The target is the Holliday junction branch migration complex subunit RuvA, from a Candidatus Saccharibacteria bacterium.

Target sequence: MIAKITGTVEEFLPHSLIVGVGGIGYEVFVTIAEKDLIVVGEKLTFYIAENIKEDEYTLYGFLELEARSMYYQLTSVSGVGPKAGMAILSTHKVDEIASAIMQDNISFFSAVSGIGKKTAQRIILDLKGKLVMTDDEELKTDSQDPAYQALISLGYKPKDAEIALKDIDKTLSTQQRVKLALKGVK

Starting minibinder: SESLKRRIKRLKRAFKKLQKKLKDEEAKREFERMLKEAEKMPEEEEIEMLMEMIREMKKEIASQ

Backbone model:
Amino acid sequence: MIAKITGTVEEFLPHSLIVGVGGIGYEVFVTIAEKDLIVVGEKLTFYIAENIKEDEYTLYGFLELEARSMYYQLTSVSGVGPKAGMAILSTHKVDEIASAIMQDNISFFSAVSGIGKKTAQRIILDLKGKLVMTDDEELKTDSQDPAYQALISLGYKPKDAEIALKDIDKTLSTQQRVKLALKGVK
Amino acid sequence: SESLKRRIKRLKRAFKKLQKKLKDEEAKREFERMLKEAEKMPEEEEIEMLMEMIREMKKEIASQ
């Protein structure tokens, strides 16, 4: 299984690149947004997702590991093939896609060519509980905070829970932090 | 940030490779001046300027 290719971009094709590695040319399909910024002669590392079928062998390439991870998650959803997964990633950043899933934004996905409302609903349903969170503590800290989770359980929206806890002393107990948040301290 | 600096460094390498492909010496000097102006910008603005210059330079090369 090819997981990563480091090589020189030798040629452009309409939706792909030829990446040269020691006399071997790999055809790597990339998003249009990435291709627009790549120059023949650059040495780049592509994270690869293989599509292997009886009569197809296709390499999809990403400049960021998180983009390949999102591609795998999207294409794991019934009705989302490689073409649809690449289309979503061509028009939106990984963090935007993750936010749309968490916010139940069906129209975000159904606006993408080849994705209907039923498939958009499946993307959100399947991925909302399985979304790969980055190790970025700014994104994970609030979701792991017991006080934050308590406010979510009380019916606060995520943004409202963040605002309510923003200025409360984090050394206080969970119970005290929730009590102060409910009073609207500060 | 470090992520923005890494991206700038990669985009500048791409810019220099394209610049070598320009046949018009006046165009080369014009893009070099634009690079110097972009380097004075905040990192996010420098990235957007570099991306635009790469797109423009690709069009210029294609018309040669």

Every structure and binding change here is a computed prediction, not a measurement.

Q: The first candidate mutates the binder's isoleucine 54 to valine, arginine 55 to tyrosine and lysine 58 to alanine. Beneficial, detrimental or neutral?

A: Detrimental, by prediction, and the starting design remains the current lead. In its third helix, Ile54 and Arg55 only graze the target, while Lys58 hydrogen-bonds to the backbone of target Lys35, Asp36 and Ile38. Alanine cannot make those bonds, a plausible cause, though the candidate has no reliable pose to confirm it.

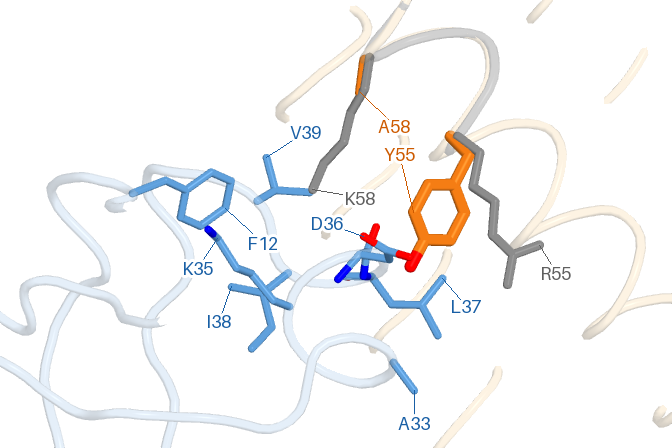
Lysine 58 to alanine and arginine 55 to tyrosine, overlaid on the earlier pose near target Lys35, Asp36, Leu37 and Ile38, with old side chains gray, new ones orange and target residues blue. The close-ups each come from a single predicted structure, whose polar contacts are dashed; the text goes by what most predictions agree on, which may be fewer bonds.

Q: What do serine 3 to arginine and glutamine 19 to serine do to the strength of the complex?

A: They strengthen it in the model, and this candidate becomes the current lead. Both sit in the first helix, where neither had a steady contact. Ser19 still has none, but the long, positive Arg3 forms a salt bridge with target Glu66, the likelier source of the gain.

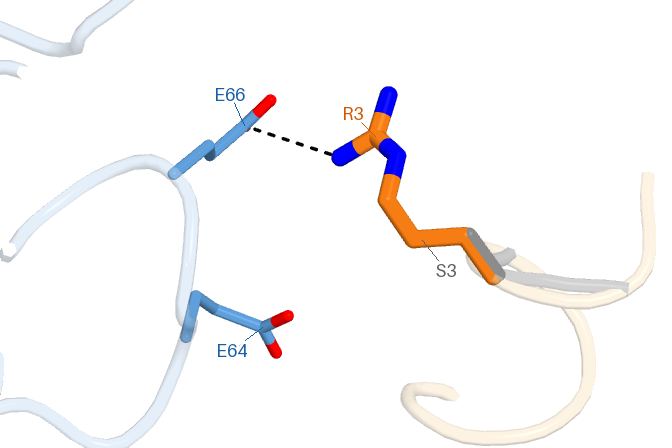
Serine 3 to arginine, near target Glu64 and Glu66.

Q: Quick check on arginine 3 to alanine, lysine 21 to glutamine, methionine 51 to tyrosine and isoleucine 54 to leucine: gain, loss or wash?

A: A large predicted loss, so the current lead stands. Alanine gives up the bridge to target Glu66, and both Met51 and Ile54, which rest against target Leu37, change shape. Lys21 only brushed the target. With no trustworthy pose, the blame cannot be divided.

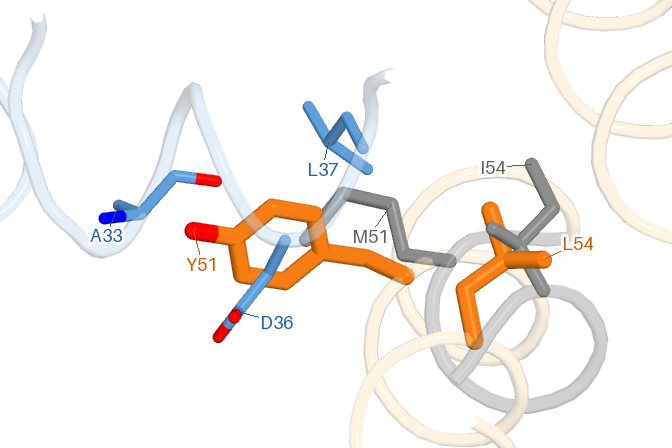
Methionine 51 to tyrosine and isoleucine 54 to leucine, near target Asp36 and Leu37.

Q: Which label fits arginine 3 to serine, alanine 14 to isoleucine and methionine 51 to glutamate: beneficial, detrimental or neutral?

A: Detrimental, the model says, and none is kept. Serine cannot form the Glu66 salt bridge with the target. Ala14, in the first helix, lies just against target Leu37, Val39 and Glu42, where isoleucine may be too bulky, and glutamate brings charge beside that leucine. The pose is uncertain, so these remain suspicions.

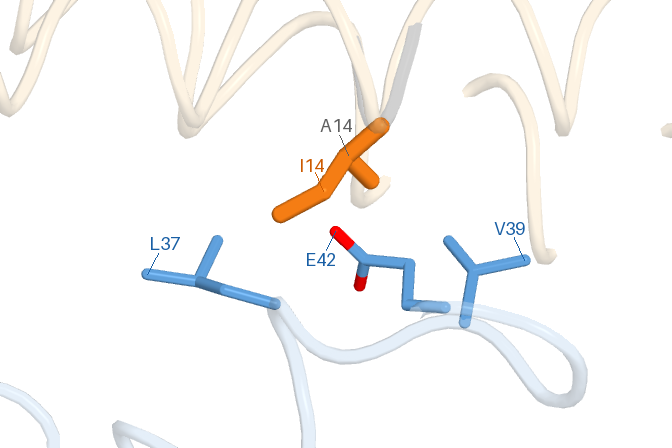
Alanine 14 to isoleucine, overlaid on the earlier pose by target Leu37, Val39 and Glu42.

Q: How do arginine 10 to lysine, glutamate 48 to glycine, methionine 51 to serine and lysine 58 to glutamate affect the complex?

A: They are predicted to weaken it greatly, and are dropped. In the current lead, Arg10 bridges to target Glu42, hydrogen-bonds to the Leu37 backbone and leans on Leu44, while the binder's Glu48 pairs with target Lys93. Glycine removes that pairing, serine shortens the side chain against Leu37, and glutamate cannot donate Lys58's hydrogen bonds. Any could matter, and no dependable pose emerges.

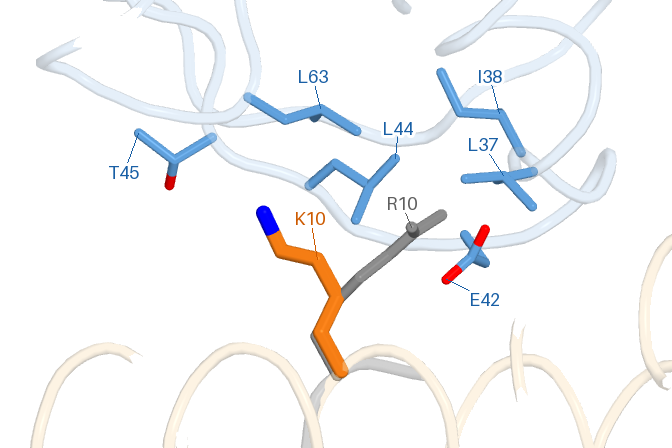
Arginine 10 to lysine, overlaid on the earlier pose by target Leu37, Glu42 and Leu44.

Q: Lysine 17 to methionine, leucine 35 to valine and glutamate 48 to aspartate: gain, loss or wash?

A: A predicted gain, and all three enter the current lead. Lys17 lay against target Gly41 and Glu42; methionine keeps both contacts and adds Val39, suggesting that a nonpolar chain suits this patch. The shorter Asp48 preserves the bridge to target Lys93, and position 35, in the second helix, makes no steady contact. No mutation is tested alone.

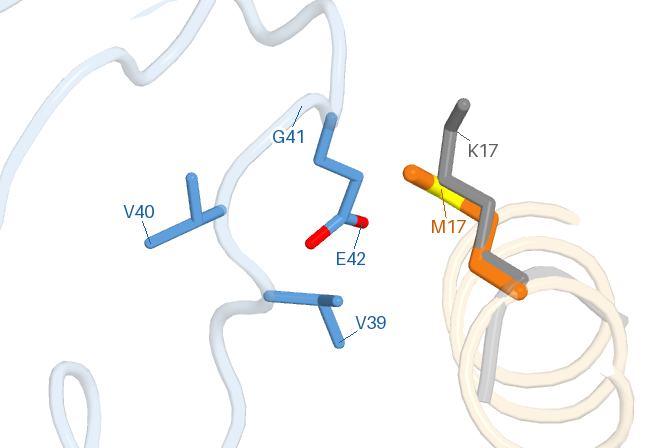
Lysine 17 to methionine, beside target Val39, Gly41 and Glu42.

Q: Are leucine 18 to tyrosine and lysine 58 to glycine beneficial, detrimental or neutral?

A: Strongly detrimental in the prediction, so the current lead holds. Leu18 sits against target Val39, where a large ring may fit poorly. Glycine discards Lys58's hydrogen bonds to the target backbone and also tends to loosen helices. The model cannot place this candidate with confidence.

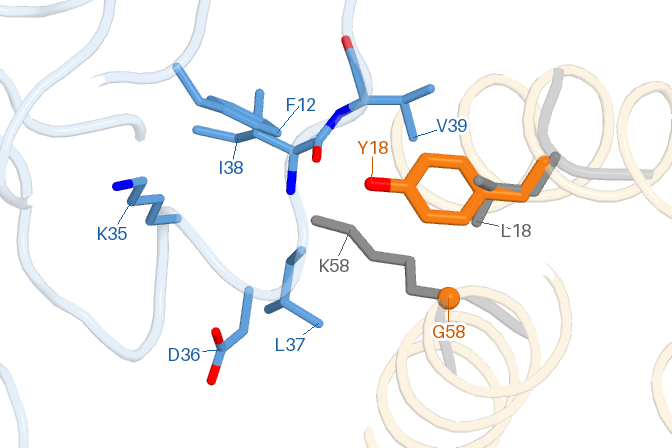
Lysine 58 to glycine and leucine 18 to tyrosine, overlaid on the earlier pose near target Lys35, Asp36, Ile38 and Val39.

Q: What happens to the complex with phenylalanine 15 to isoleucine, lysine 21 to glutamine, lysine 36 to glutamate and serine 63 to alanine?

A: It is predicted to strengthen, and all four carry forward. Lys21 skimmed target Val39 and Val40, and Gln21 skims only Val39. The other three have no steady target contact before or after, so the contacts do not explain the gain.

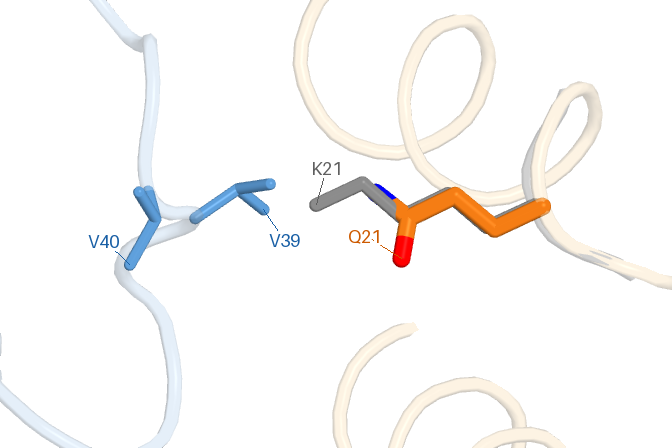
Lysine 21 to glutamine, near target Val39 and Val40.

Q: Gain, loss or wash for arginine 7 to serine and leucine 18 to isoleucine?

A: A loss, as modelled, and neither is kept. Position 7 just grazes target Glu64 either way. Ile18 still meets target Val39, but the neighbouring binder residue Met17 loses its contact with that valine. Isoleucine branches closer to the backbone and may disturb the shared packing, although the lost charge at 7 could also count.

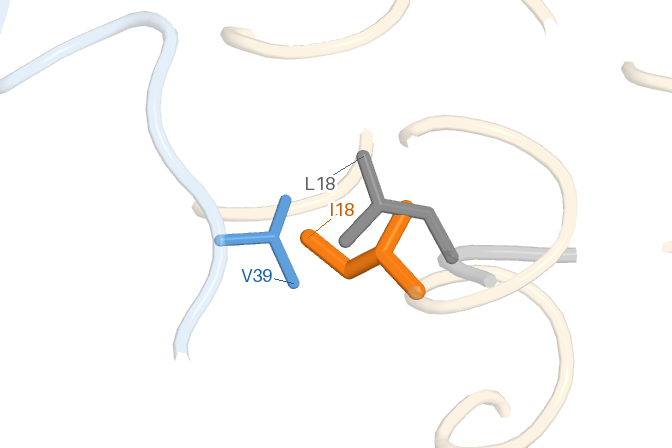
Leucine 18 to isoleucine, beside target Val39.

Q: How would you label aspartate 24 to serine, methionine 51 to glutamate and glutamate 60 to glutamine: beneficial, detrimental or neutral?

A: Beneficial, by prediction, giving a new current lead. Glu51 lies against target Leu37 as methionine did, presumably through its methylene groups, so its earlier appearance in a losing candidate did not rule it out. Positions 24, in a loop, and 60 make no steady contact. Elsewhere, Arg7 and Arg10 gain salt bridges to target Glu34, and Arg3 settles against target Glu64, perhaps through a small shift in pose.

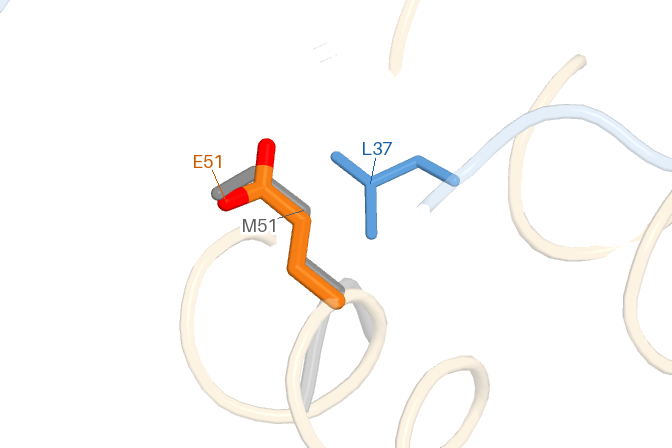
Methionine 51 to glutamate, beside target Leu37.

Q: What do arginine 3 to glutamine and isoleucine 54 to histidine do to the strength of the complex?

A: They weaken it sharply in the model, and the current lead stays. Neutral glutamine cannot keep Arg3's salt bridge to target Glu64, and histidine puts a polar ring where Ile54 made nonpolar contact with target Leu37. Either could be costly, but no convincing pose is found.

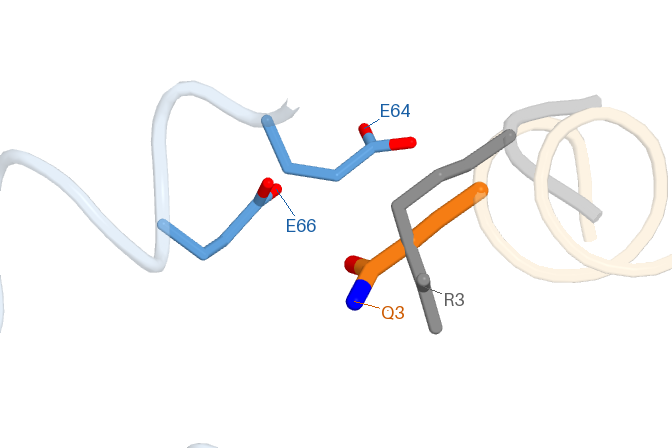
Arginine 3 to glutamine, near target Glu64 and Glu66.

Q: Quick check on alanine 14 to valine, leucine 18 to aspartate and aspartate 48 to serine: gain, loss or wash?

A: A heavy predicted loss, and all are discarded. Valine adds bulk near target Leu37 and Val39, aspartate replaces Leu18's greasy contact on Val39 with a charge, and serine forfeits the bridge to target Lys93. The pose is unreliable, leaving the cause open.

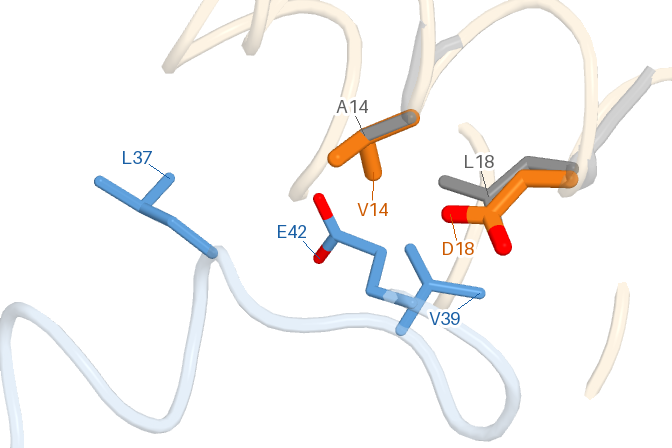
Alanine 14 to valine and leucine 18 to aspartate, overlaid on the earlier pose by target Leu37, Val39 and Glu42.

Q: Beneficial, detrimental or neutral: leucine 18 to phenylalanine with aspartate 48 to glutamate?

A: Strongly detrimental, as computed, so the current lead is unchanged. Phe18 still contacts target Val39, but Glu48 hardly reaches target Lys93. Arg10 loses its hydrogen bond to the target's Leu37 backbone, and Lys58 loses those to Lys35 and Ile38. New contacts from Arg3 and Arg6 to target Glu66 do not compensate. Since Glu48 formed its bridge in earlier designs, the larger ring is the likelier culprit, perhaps nudging the binder out of position.

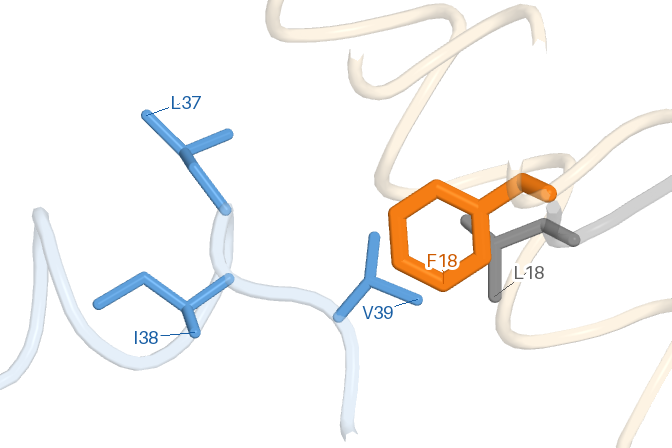
Leucine 18 to phenylalanine, near target Leu37, Ile38 and Val39.

Q: How does the complex respond to arginine 10 to lysine and alanine 14 to isoleucine?

A: It is predicted to weaken greatly, and neither is kept. Arg10 engages target Glu34, Glu42, Leu44 and the Leu37 backbone. Lysine keeps the charge but lacks the broad guanidinium group that can serve several partners, while isoleucine may crowd the space at 14. Without a credible pose, the two effects cannot be separated.

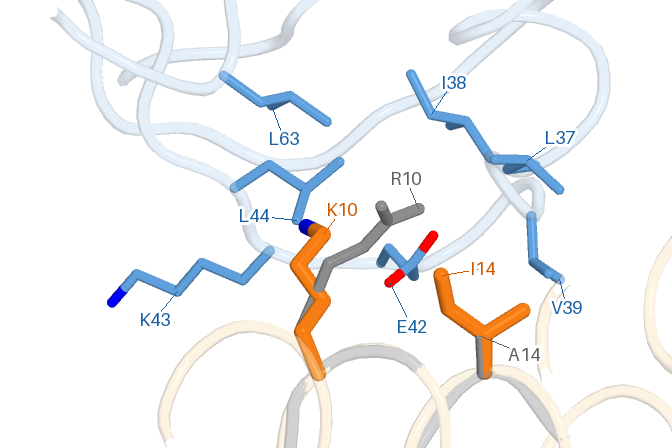
Arginine 10 to lysine and alanine 14 to isoleucine, overlaid on the earlier pose by target Leu37, Val39, Glu42 and Leu44.

Q: Lysine 16 to glycine, glutamate 44 to lysine and methionine 53 to isoleucine: gain, loss or wash?

A: A predicted gain, and the candidate becomes the current lead. None of these positions steadily touches the target, before or after. Elsewhere, Glu51 gains a salt bridge to target Lys93, and Arg3 comes to rest on target Glu66. The effect seems indirect, and the contacts do not show which mutation causes it.

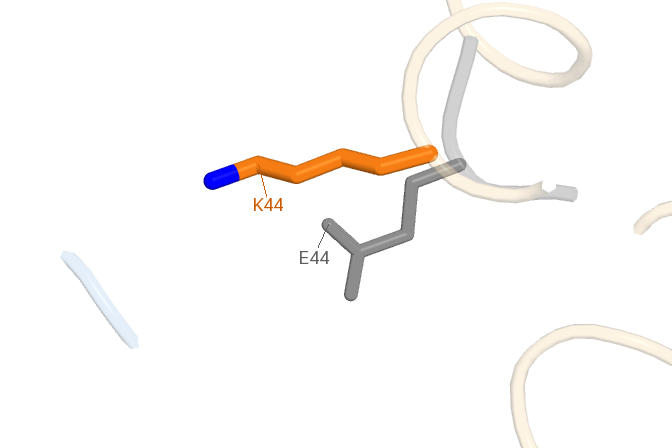
Glutamate 44 to lysine, with no target residue close enough to draw.

This candidate is the best overall, with a confidently modelled interface and much better predicted binding than the start: SERLKRRIKRLKRAIGMLSKQLKSEEAKREFERMVEEAEKMPEKEEIDMLEEIIREMKKQIAAQ

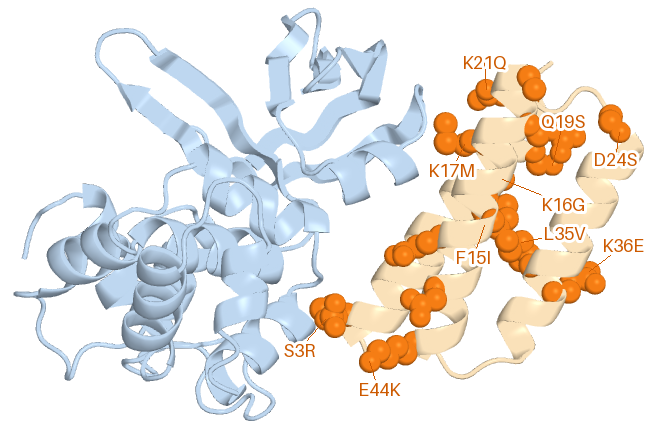
The final complex, with the target pale blue, the binder pale orange and side chains that differ from the start as orange spheres.

So what does this target want? On the binder's first helix, the predictions favor arginines at 3, 7 and 10: Arg3 pairs with target Glu64 and Asp95, and the other two with Glu34, while Arg10 also leans on target Leu44 and Leu63. They favor nonpolar Met17 and Leu18 against target Val39, with a small alanine at 14.

On the third helix, they favor acidic Asp48 and Glu51 facing target Lys93, the carbon chains of Glu51, Ile54 and Arg55 against target Leu37, and Lys58 donating hydrogen bonds to the backbone of target Asp36 and Ile38.

They argue against replacing Arg3, Arg10, Leu18, Ile54 or Lys58, enlarging Ala14, or removing the acid at 48. Because every candidate combines mutations, these warnings are inferences from recurring patterns.